Client: A histidine on the target, a DUF982 domain-containing protein, joins leucine and phenylalanine side chains in a patch where my antibody Fv is modelled to sit.

The target sequence is: MNIPEIPFRVPVRARLLNGLDHSFLSVYDALDFLEYEWPSRRGERYEQALHHCRAALNNLAPVELAREAFISACLEAGMPLTVEQAPLAGRVRVKGHPPPPSTS

The starting Fv is: VH: EVQLVQSGAEVKKPGSSVKVSCKASGGTFSNAAYSWVRQAPGQGLEWMGVINLIDGFTNYAQKFQGRVTITADESTSTAYMELSSLRSEDTAVYYCARHPEGSEYGNQLAYWGQGTLVTVSS VL: NFMLTQPHSVSESPGKTVTISCTRSSGPISRVDVQWYQQRPGSAPTTVIYDDDKRPSGVPDRFSGSIDSSSNSASLTISGLKTEDEADYYCQSGNQYTRTLVFGGGTKLTVL

Here is the predicted structure of the unmutated complex.
């Protein structure tokens, strides 16, 4: 039994304080991290991210606003955005795994 | 079909180290992640750590951080777990287990080795 | 991190149904898929349920898994109990942010 996801058009990838990179694919994923795993439960951007993610999950705010608020909270807490950085040399694309589909 | 065959039982003294091997056959060795799980006599299963061969990522349970090292040798399709500074409490059966193919974040331990008894006694 | 709490032991007669619970101490049980393993004495564990409610090939359909969000628990249900079901059973979940796995304490099932 799953809570409905509200997918981000573009995932948010951030380096968490434990040094691991994590990709947040949806408002639901972001809100889960904000509610249960957030390193400090204070800060203006943290409170805004909670508010906008909760509102978006209830169809009361735009997903894009929740995404931007979540990014701002990550930066406030010292979790920078990252991109997947793979060495170009020696990287082999696994057969049968197309890129994630784009949504508009 | 994936099979995992582990090295034989060992008897060790406190303060020493042990390195258990886990040879994989079937499937693609380097397109998977391998966890190590131990079980003290009469006790439950305890996850120790993982190596993901797709990207070389390793991670360990906090309890074992600093004492455990998980490695792999792709040329022999063998994963290894080394536990140092052994104590009597480390007496356990040590299992290797393979995650589902291609899973960086998969939670299932789909295939298990037969286990290796490590006894730590003076 | 979190704990998964199972009853230490359960028992039931052949032909009956038993349910083994697995309660998560922090965060929702539904967040991360739950696996169930069977371990007979002297043997390695084997999967009986993965991804909350799915059976691997070869596992009889009398084994079923479920999630109850209200009690924040997972359950393994074994119907038509057979003597060969006597084993230890472990639930397992994980934390995707720390990339760690967590086992429940295990439940000894006795079939009498």
């Amino acid at each position: 039994m799953n809570i409905p996801e509200i997918p981000f058009r573009v995932p948010v990838r951030a380096r968490l304080l434990n040094g691991l990179d994590h990709s947040f694919l949806s408002v639901y994923d972001a809100l889960d991290f904000l509610e249960y795993e957030w390193p400090s439960r204070r800060g203006e951007r943290y409170e805004q991210a909670l508010h906008h993610c909760r509102a978006a999950l209830n169809n009361l705010a735009p997903v894009e606003l929740a995404r931007e608020a979540f990014i701002s909270a990550c930066l406030e807490a010292g979790m920078p955005l990252t991109v997947e950085q793979a060495p170009l040399a020696g990287r082999v694309r696994v057969k049968g795994h197309p890129p994630p589909p784009s949504t508009s | 079909e994936v099979q995992l065959v582990q090295s034989g039982a060992e008897v060790k003294k406190p303060g020493s180290s042990v390195k258990v091997s886990c040879k994989a056959s079937g499937g693609t060795f380097s397109n998977a992640a391998y966890s190590w799980v131990r079980q003290a006599p009469g006790q439950g299963l305890e996850w120790m750590g993982v190596i993901n061969l797709i990207d070389g990522f390793t991670n360990y349970a906090q309890k074992f951080q600093g004492r455990v090292t998980i490695t792999a040798d792709e040329s022999t399709s063998t994963a290894y777990m080394e536990l140092s500074s052994l104590r009597s409490e480390d007496t356990a059966v040590y299992y290797c287990a393979r995650h589902p193919e291609g899973s960086e974040y998969g939670n299932q331990l789909a295939y298990w080795g037969q286990g290796t008894l490590v006894t730590v006694s003076s | 991190n979190f704990m998964l709490t199972q009853p230490h032991s359960v028992s039931e007669s052949p032909g009956k149904t038993v349910t083994i619970s697995c309660t998560r101490s922090s965060g929702p049980i539904s967040r991360v898929d739950v696996q169930w393993y069977q371990q007979r004495p002297g043997s390695a564990p084997t999967t009986v349920i993965y991804d909350d409610d799915k059976r691997p090939s070869g596992v009889p359909d009398r084994f079923s898994g479920s999630i109850d969000s209200s009690s924040n628990s997972a359950s393994l249900t074994i119907s038509g109990l057979k003597t060969e079901d006597e084993a230890d059973y472990y639930c397992q979940s994980g934390n995707q942010y720390t990339r760690t796995l967590v086992f429940g304490g295990g439940t000894k099932l006795t079939v009498l």

Consultant: The structures and binding effects here all come from computer modelling, with nothing measured. Numbering runs sequentially along each chain. Residues marked heavy or light belong to the antibody, and all others to the target. Each trial is compared with the parent sequence, meaning the best design so far.

Client: Trial 1 combines heavy G56D in CDR-H2 with heavy S103D and G106Q in CDR-H3. None of the old residues keeps steady contact with the target. What happens?

Consultant: The set ranks better and becomes the parent sequence. Heavy Q106 rests against target P100, and the pose shifts so that light R31 gains a salt bridge to target E5, while light Y97 loses a hydrogen bond to the target F33 backbone. Neither new aspartate finds a steady partner. The added contacts may help, but no single mutation can take the credit.

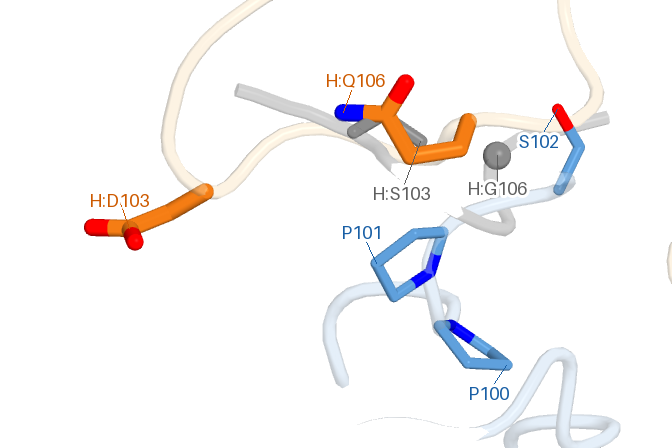
Heavy G106Q and S103D near target P100, P101 and S102, with old side chains in gray, new ones in orange and target residues in blue. Each close-up shows one of several predicted models, with close polar atoms joined by dashes; the text goes by what most predictions agree on, which may be fewer bonds.

Client: Trial 2 makes heavy V50Y, light R31W and light Y97L. Heavy V50 has no regular contact. Light R31 forms salt bridges with target E5, D29 and D32 and leans on Y28. Light Y97 nestles among target L16, H22, F24, F33 and E37, hydrogen bonding to D32 and, through its own backbone, N18.

Consultant: This ranks far worse, and no reliable pose emerges. Removing both the charge pairing and the aromatic packing is the likely cause, though their effects cannot be separated here.

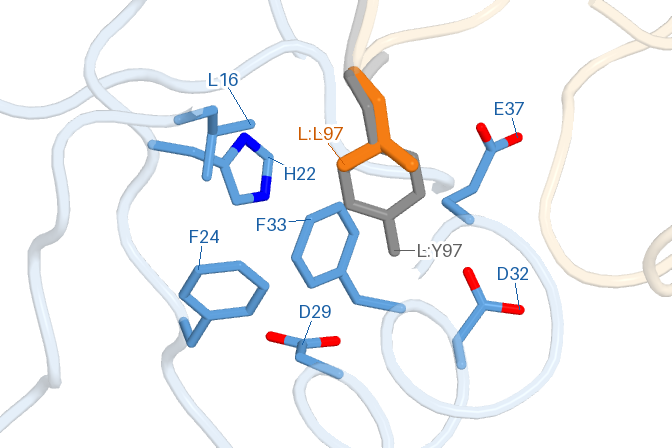
Light Y97L, laid onto the parent pose, among target L16, H22, F24 and F33.

Client: Trial 3 brings heavy A33G, heavy Y105V and light R99G. Heavy A33 has no steady partner, heavy Y105 lies against target P99, and light R99 meets target L20 and hydrogen bonds to the D21 backbone.

Consultant: Predicted binding is much weaker, and the Fv cannot be placed with confidence. Smaller side chains probably give up packing, and the glycines may loosen their loops.

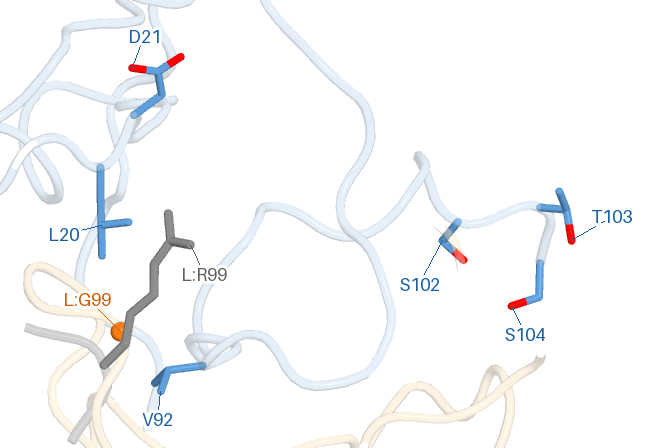
Light R99G near target L20, D21 and V92.

Client: Trial 4 is light P28I alone. This CDR-L1 proline rests on Y36, in a target helix.

Consultant: It is predicted to be deleterious. The isoleucine meets target E5 and Y28 instead, and light R31 loses its packing with Y28. Light S26, G27 and S70 gain contacts in the shifted pose, apparently without compensating. Proline's rigidity may hold the loop in a more useful shape.

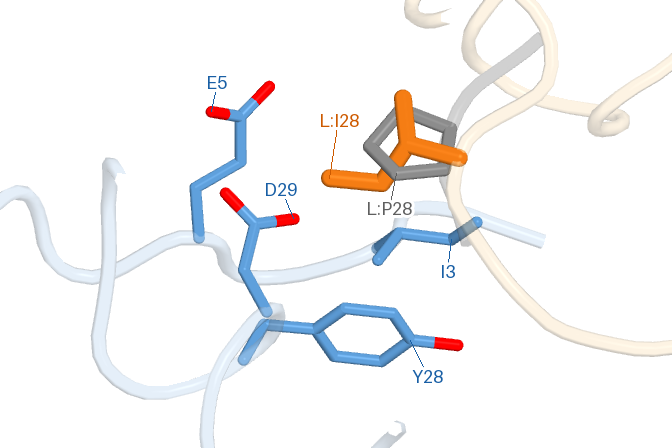
Light P28I near target I3, E5, Y28 and D29.

Client: What about trial 5, with heavy F57N, light S26W and light T98N? Heavy F57 presses against target L20, light S26 grazes target Y36, and light T98 skims target N18 and L20.

Consultant: The modelled interaction gets weaker. Light W26 reaches target E37 and light N98 stays marginal, but heavy N57 holds nothing steadily. Light R31 also loses its bridge to target E5, and light R99 approaches the similarly charged target R13. Losing the hydrophobic cover on L20 plausibly contributes.

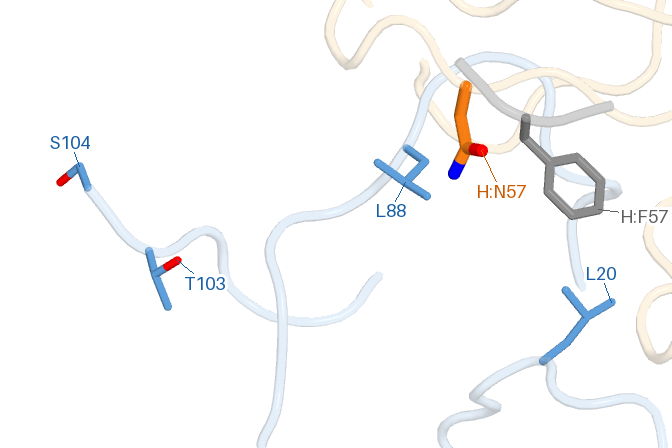
Heavy F57N near target L20 and L88.

Client: Trial 6 makes only light S26A, at the serine that grazes target Y36.

Consultant: That is predicted to be neutral, so the parent sequence stays. Alanine brushes Y36 just as lightly, and the light N1 backbone gains a hydrogen bond to target E37. The serine hydroxyl seems dispensable.

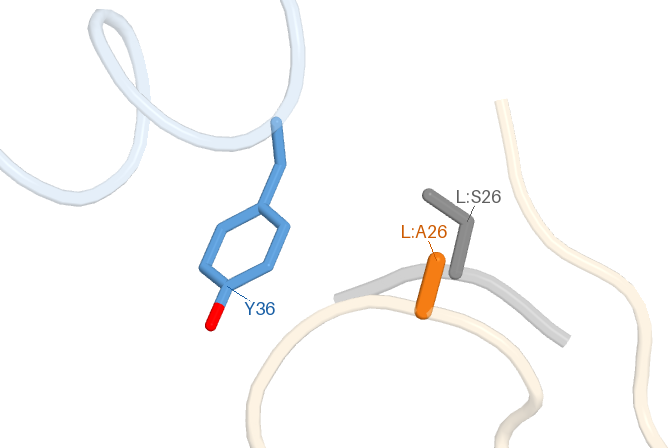
Light S26A beside target Y36.

Client: Trial 7 has heavy Y105L, heavy Q106W and light D52W. The old heavy residues rest on target P99 and P100 respectively, while light D52 only just reaches target K95.

Consultant: It ranks about the same and is not kept. Both heavy positions lose their contacts, while light W52 settles against target P98 and P99. Aromatic rings pack well with proline, so this may offset the losses.

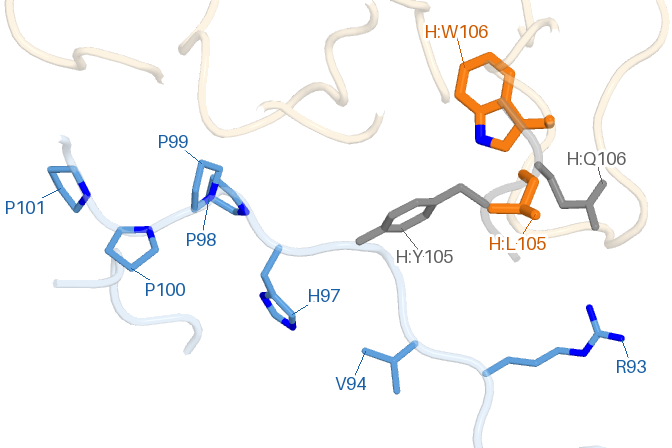
Heavy Q106W and Y105L near target R93, P98, P99 and P100.

Client: Trial 8 changes CDR-L1 with light G27E, R31S and V32I. Light G27 brushes target Y36, light R31 pairs with target E5, D29 and D32, and light V32 has no lasting contact.

Consultant: These are predicted to destabilize the complex greatly, leaving no dependable pose. Removing a positive charge and adding a negative one near an acidic surface is a likely reason.

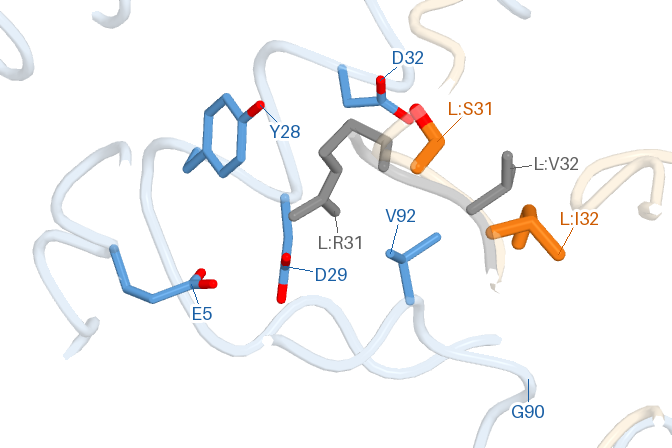
Light R31S and V32I, laid onto the parent pose, near target E5, Y28, D29 and D32.

Client: Trial 9 uses heavy Y105R, light D33K and light D52L. The tyrosine lies on target P99, and the aspartates make glancing contact with target R93 and K95 respectively.

Consultant: The variant ranks far worse. It adopts a different pose, in which none of the new residues holds the target. All three mutations make the antibody more positive, which probably suits this basic target loop poorly.

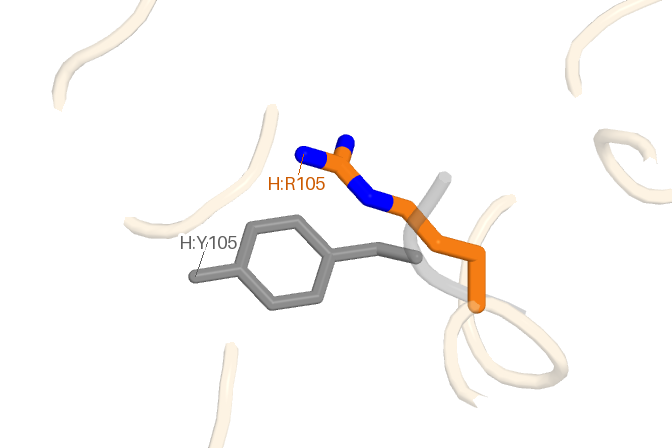
Heavy Y105R, with no target residue near enough to be drawn.

Client: Trial 10 is heavy D103Y, heavy Y105N and light K54S. Of the old residues, only heavy Y105 has a steady contact, with target P99.

Consultant: Predicted binding is essentially unchanged, and the parent sequence stands. Heavy Y103 skims target L88 and T103, heavy N105 skims target R93, and light S54 stays unengaged. The tyrosine's contact with P99 appears replaceable.

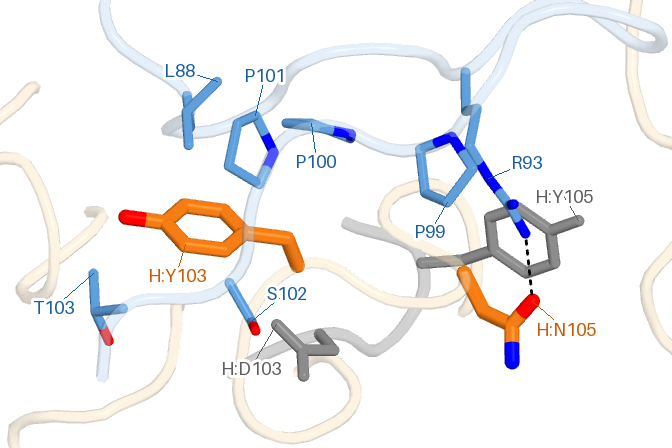
Heavy D103Y and Y105N near target L88, R93, P99 and T103.

Client: Trial 11 is light R31M by itself, replacing the arginine that lies on target Y28 and bridges to E5, D29 and D32.

Consultant: Predicted binding is weaker. Methionine packs against target Y28 and D32, and light S30 gains a hydrogen bond to Y28, but the salt bridges are gone. Since packing survives, the arginine's charge is probably what matters.

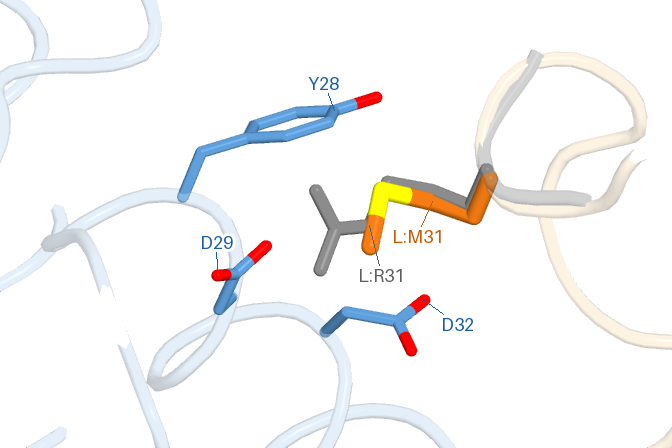
Light R31M beside target Y28, D29 and D32.

Client: Trial 12 is light Y97N, at the CDR-L3 tyrosine surrounded by target L16, H22, F24, F33 and E37.

Consultant: It is predicted to be strongly deleterious, with no trustworthy pose. Asparagine can hydrogen bond, but is likely too small and polar to fill this largely hydrophobic pocket. Here the effect belongs to one position.

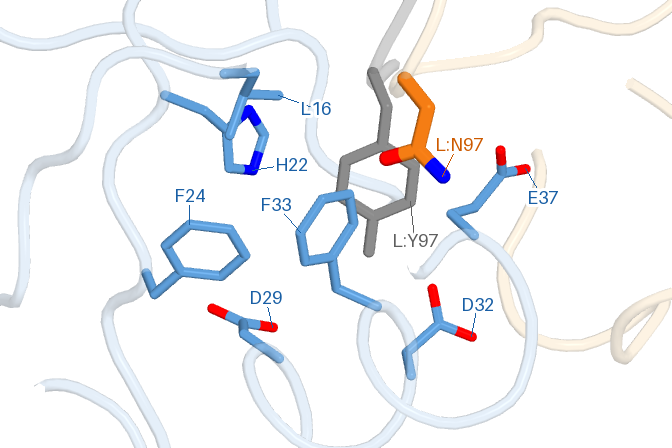
Light Y97N, laid onto the parent pose, among target L16, H22, F24, F33 and E37.

Client: Trial 13 combines heavy D103S, heavy Y105H and light R99Q. Heavy D103 lacks a steady partner, heavy Y105 meets target P99, and light R99 touches target L20 and the D21 backbone.

Consultant: The modelled interaction gets stronger, making this the parent sequence. Light Q99 keeps target L20, adds packing with R91 and V92, and hydrogen bonds to the V92 backbone. The restored heavy S103 lies against target P99 and P100, while heavy H105 has no stable contact. As the pose shifts, heavy D55 forms a salt bridge with target R91, heavy F57 also meets R91, and heavy Q106 meets target G90. Neutral glutamine may let this basic loop approach more easily than arginine does, although the trial does not isolate it.

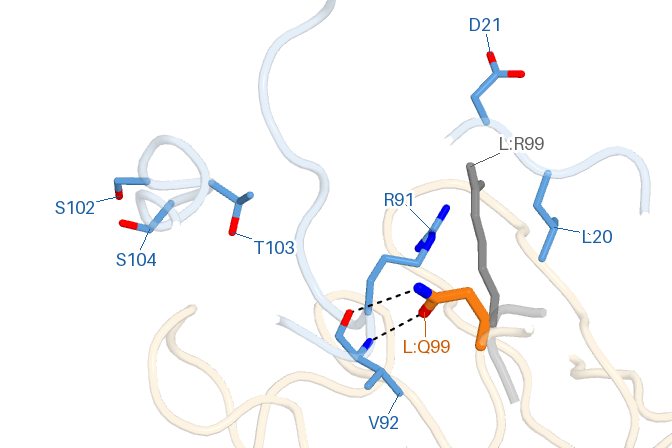
Light R99Q near target L20, D21, R91 and V92.

Client: Trial 14 makes light S26M, R31M and Y97I. Light S26 grazes target Y36. Light R31 now bridges to target E5 and D29, rests on Y28 and shares a backbone hydrogen bond with K95. Light Y97 occupies its usual pocket.

Consultant: This ranks far worse and yields no convincing pose. Methionine lacks the charge, and isoleucine lacks the ring and hydroxyl. That fits the earlier losses at both positions, and suggests hydrophobic character alone is insufficient.

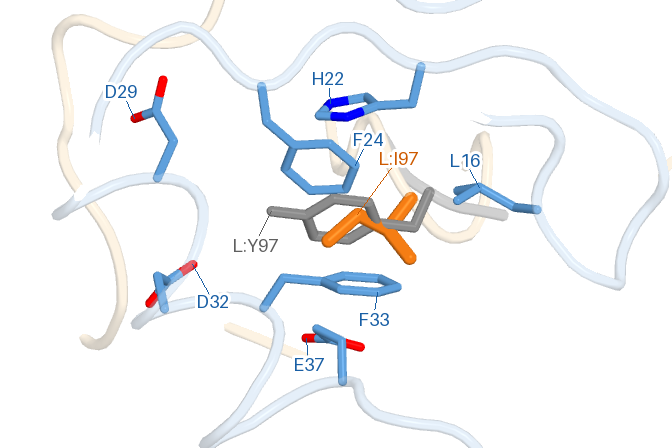
Light Y97I among target L16, H22, F24 and F33.

Client: Trial 15 is heavy N52D, in CDR-H2. The asparagine hydrogen bonds to the backbone of target A89.

Consultant: The mutation is predicted to stabilize the complex and joins the parent sequence. Heavy D52 packs against target R91 and forms a salt bridge with it. Heavy A33 also meets R91, while heavy F57 moves from R91 to target A89 and G90. Heavy Q106 loses its packing with target G90, and heavy N107 its hydrogen bond to the target R93 backbone. Aspartate adds charge with little change in shape, so the new pairing likely outweighs those losses.

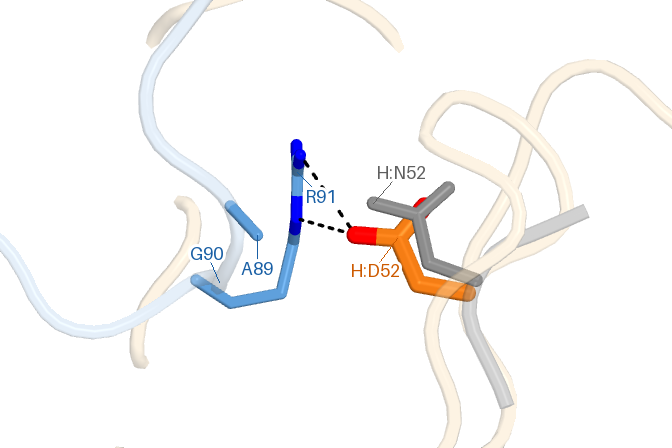
Heavy N52D beside target A89, G90 and R91.

Client: Trial 16 brings heavy I54R, heavy G102D and light R31S. Both old heavy residues just brush target R91, while light R31 engages target E5, Y28, D29 and K95.

Consultant: The modelled interaction gets much weaker. Light S31 only skims target Y28 and D32, heavy R54 skims target A89 and G90, and heavy D102 finds no steady partner. Heavy D52 also loses its salt bridge to target R91. Charge pairing thus suffers on both chains, which probably explains the drop.

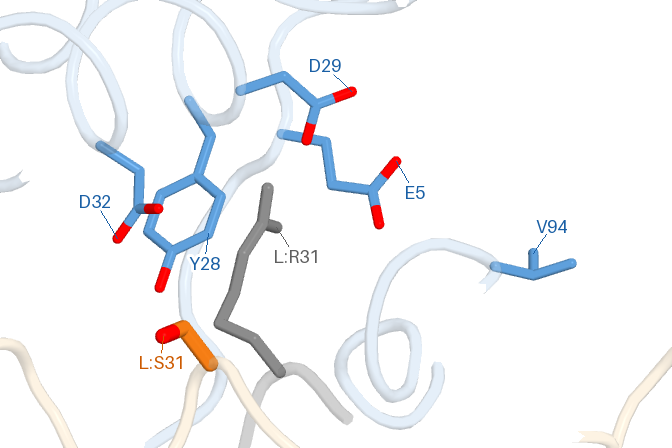
Light R31S near target E5, Y28, D29 and D32.

Client: Trial 17 is heavy N107D, where the backbone hydrogen bonds to that of target R91.

Consultant: It is predicted to be neutral and is not carried forward. The hydrogen bond persists, and the aspartate adds packing with target V92. A contact made through the backbone plausibly tolerates a side chain of similar size.

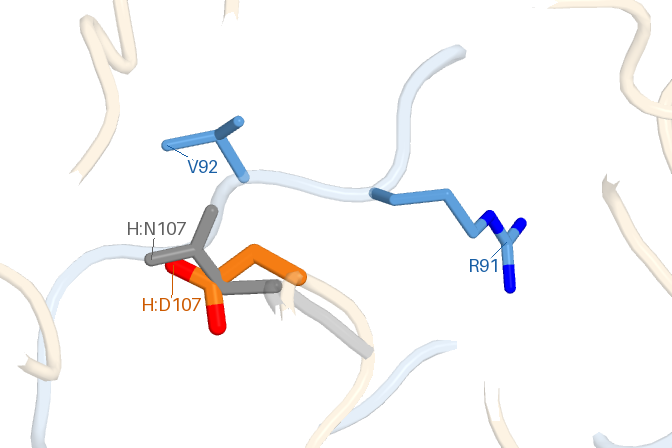
Heavy N107D beside target R91 and V92.

Client: Which design ranks best overall?

Consultant: The one from trial 15, which ranks far better than the start and has a confidently predicted interface. It carries heavy N52D, G56D, Y105H and G106Q, plus light R99Q.

Its sequence is: VH: EVQLVQSGAEVKKPGSSVKVSCKASGGTFSNAAYSWVRQAPGQGLEWMGVIDLIDDFTNYAQKFQGRVTITADESTSTAYMELSSLRSEDTAVYYCARHPEGSEHQNQLAYWGQGTLVTVSS VL: NFMLTQPHSVSESPGKTVTISCTRSSGPISRVDVQWYQQRPGSAPTTVIYDDDKRPSGVPDRFSGSIDSSSNSASLTISGLKTEDEADYYCQSGNQYTQTLVFGGGTKLTVL

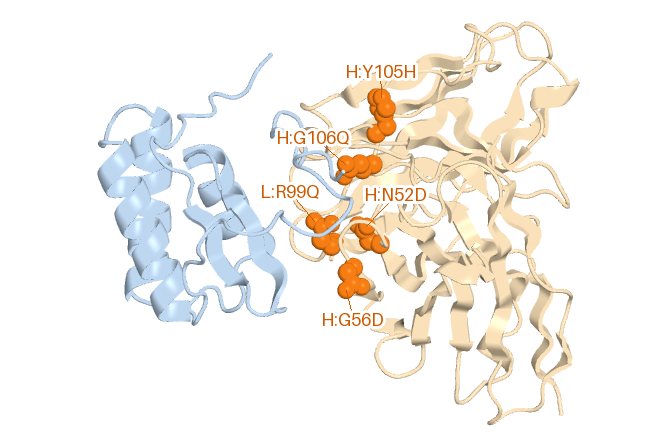
The whole final complex, with the target in pale blue, the antibody in pale orange and side chains that differ from the start as orange spheres.

Client: So what does this target want from a binder?

Consultant: The predictions favor tyrosine at light 97, filling the pocket around target L16, H22, F24 and F33, and arginine at light 31, facing acidic target E5 and D29. They also favor an acidic setting for target R91, supplied by heavy D52 and D55, with heavy Q106 adding a hydrogen bond. Proline is preferred to isoleucine at light 28, against target Y36. On evidence from combined mutations, phenylalanine at heavy 57 and glutamine at light 99 suit target L20 and the loop around R91.

Light 26 and heavy 103, 105 and 107 appear more tolerant. The predictions argue against removing the ring of light Y97 or the charge of light R31 and, less directly, against adding positive charge opposite the target's basic stretch from R91 to K95, where light D52 forms a salt bridge with K95 in the final model.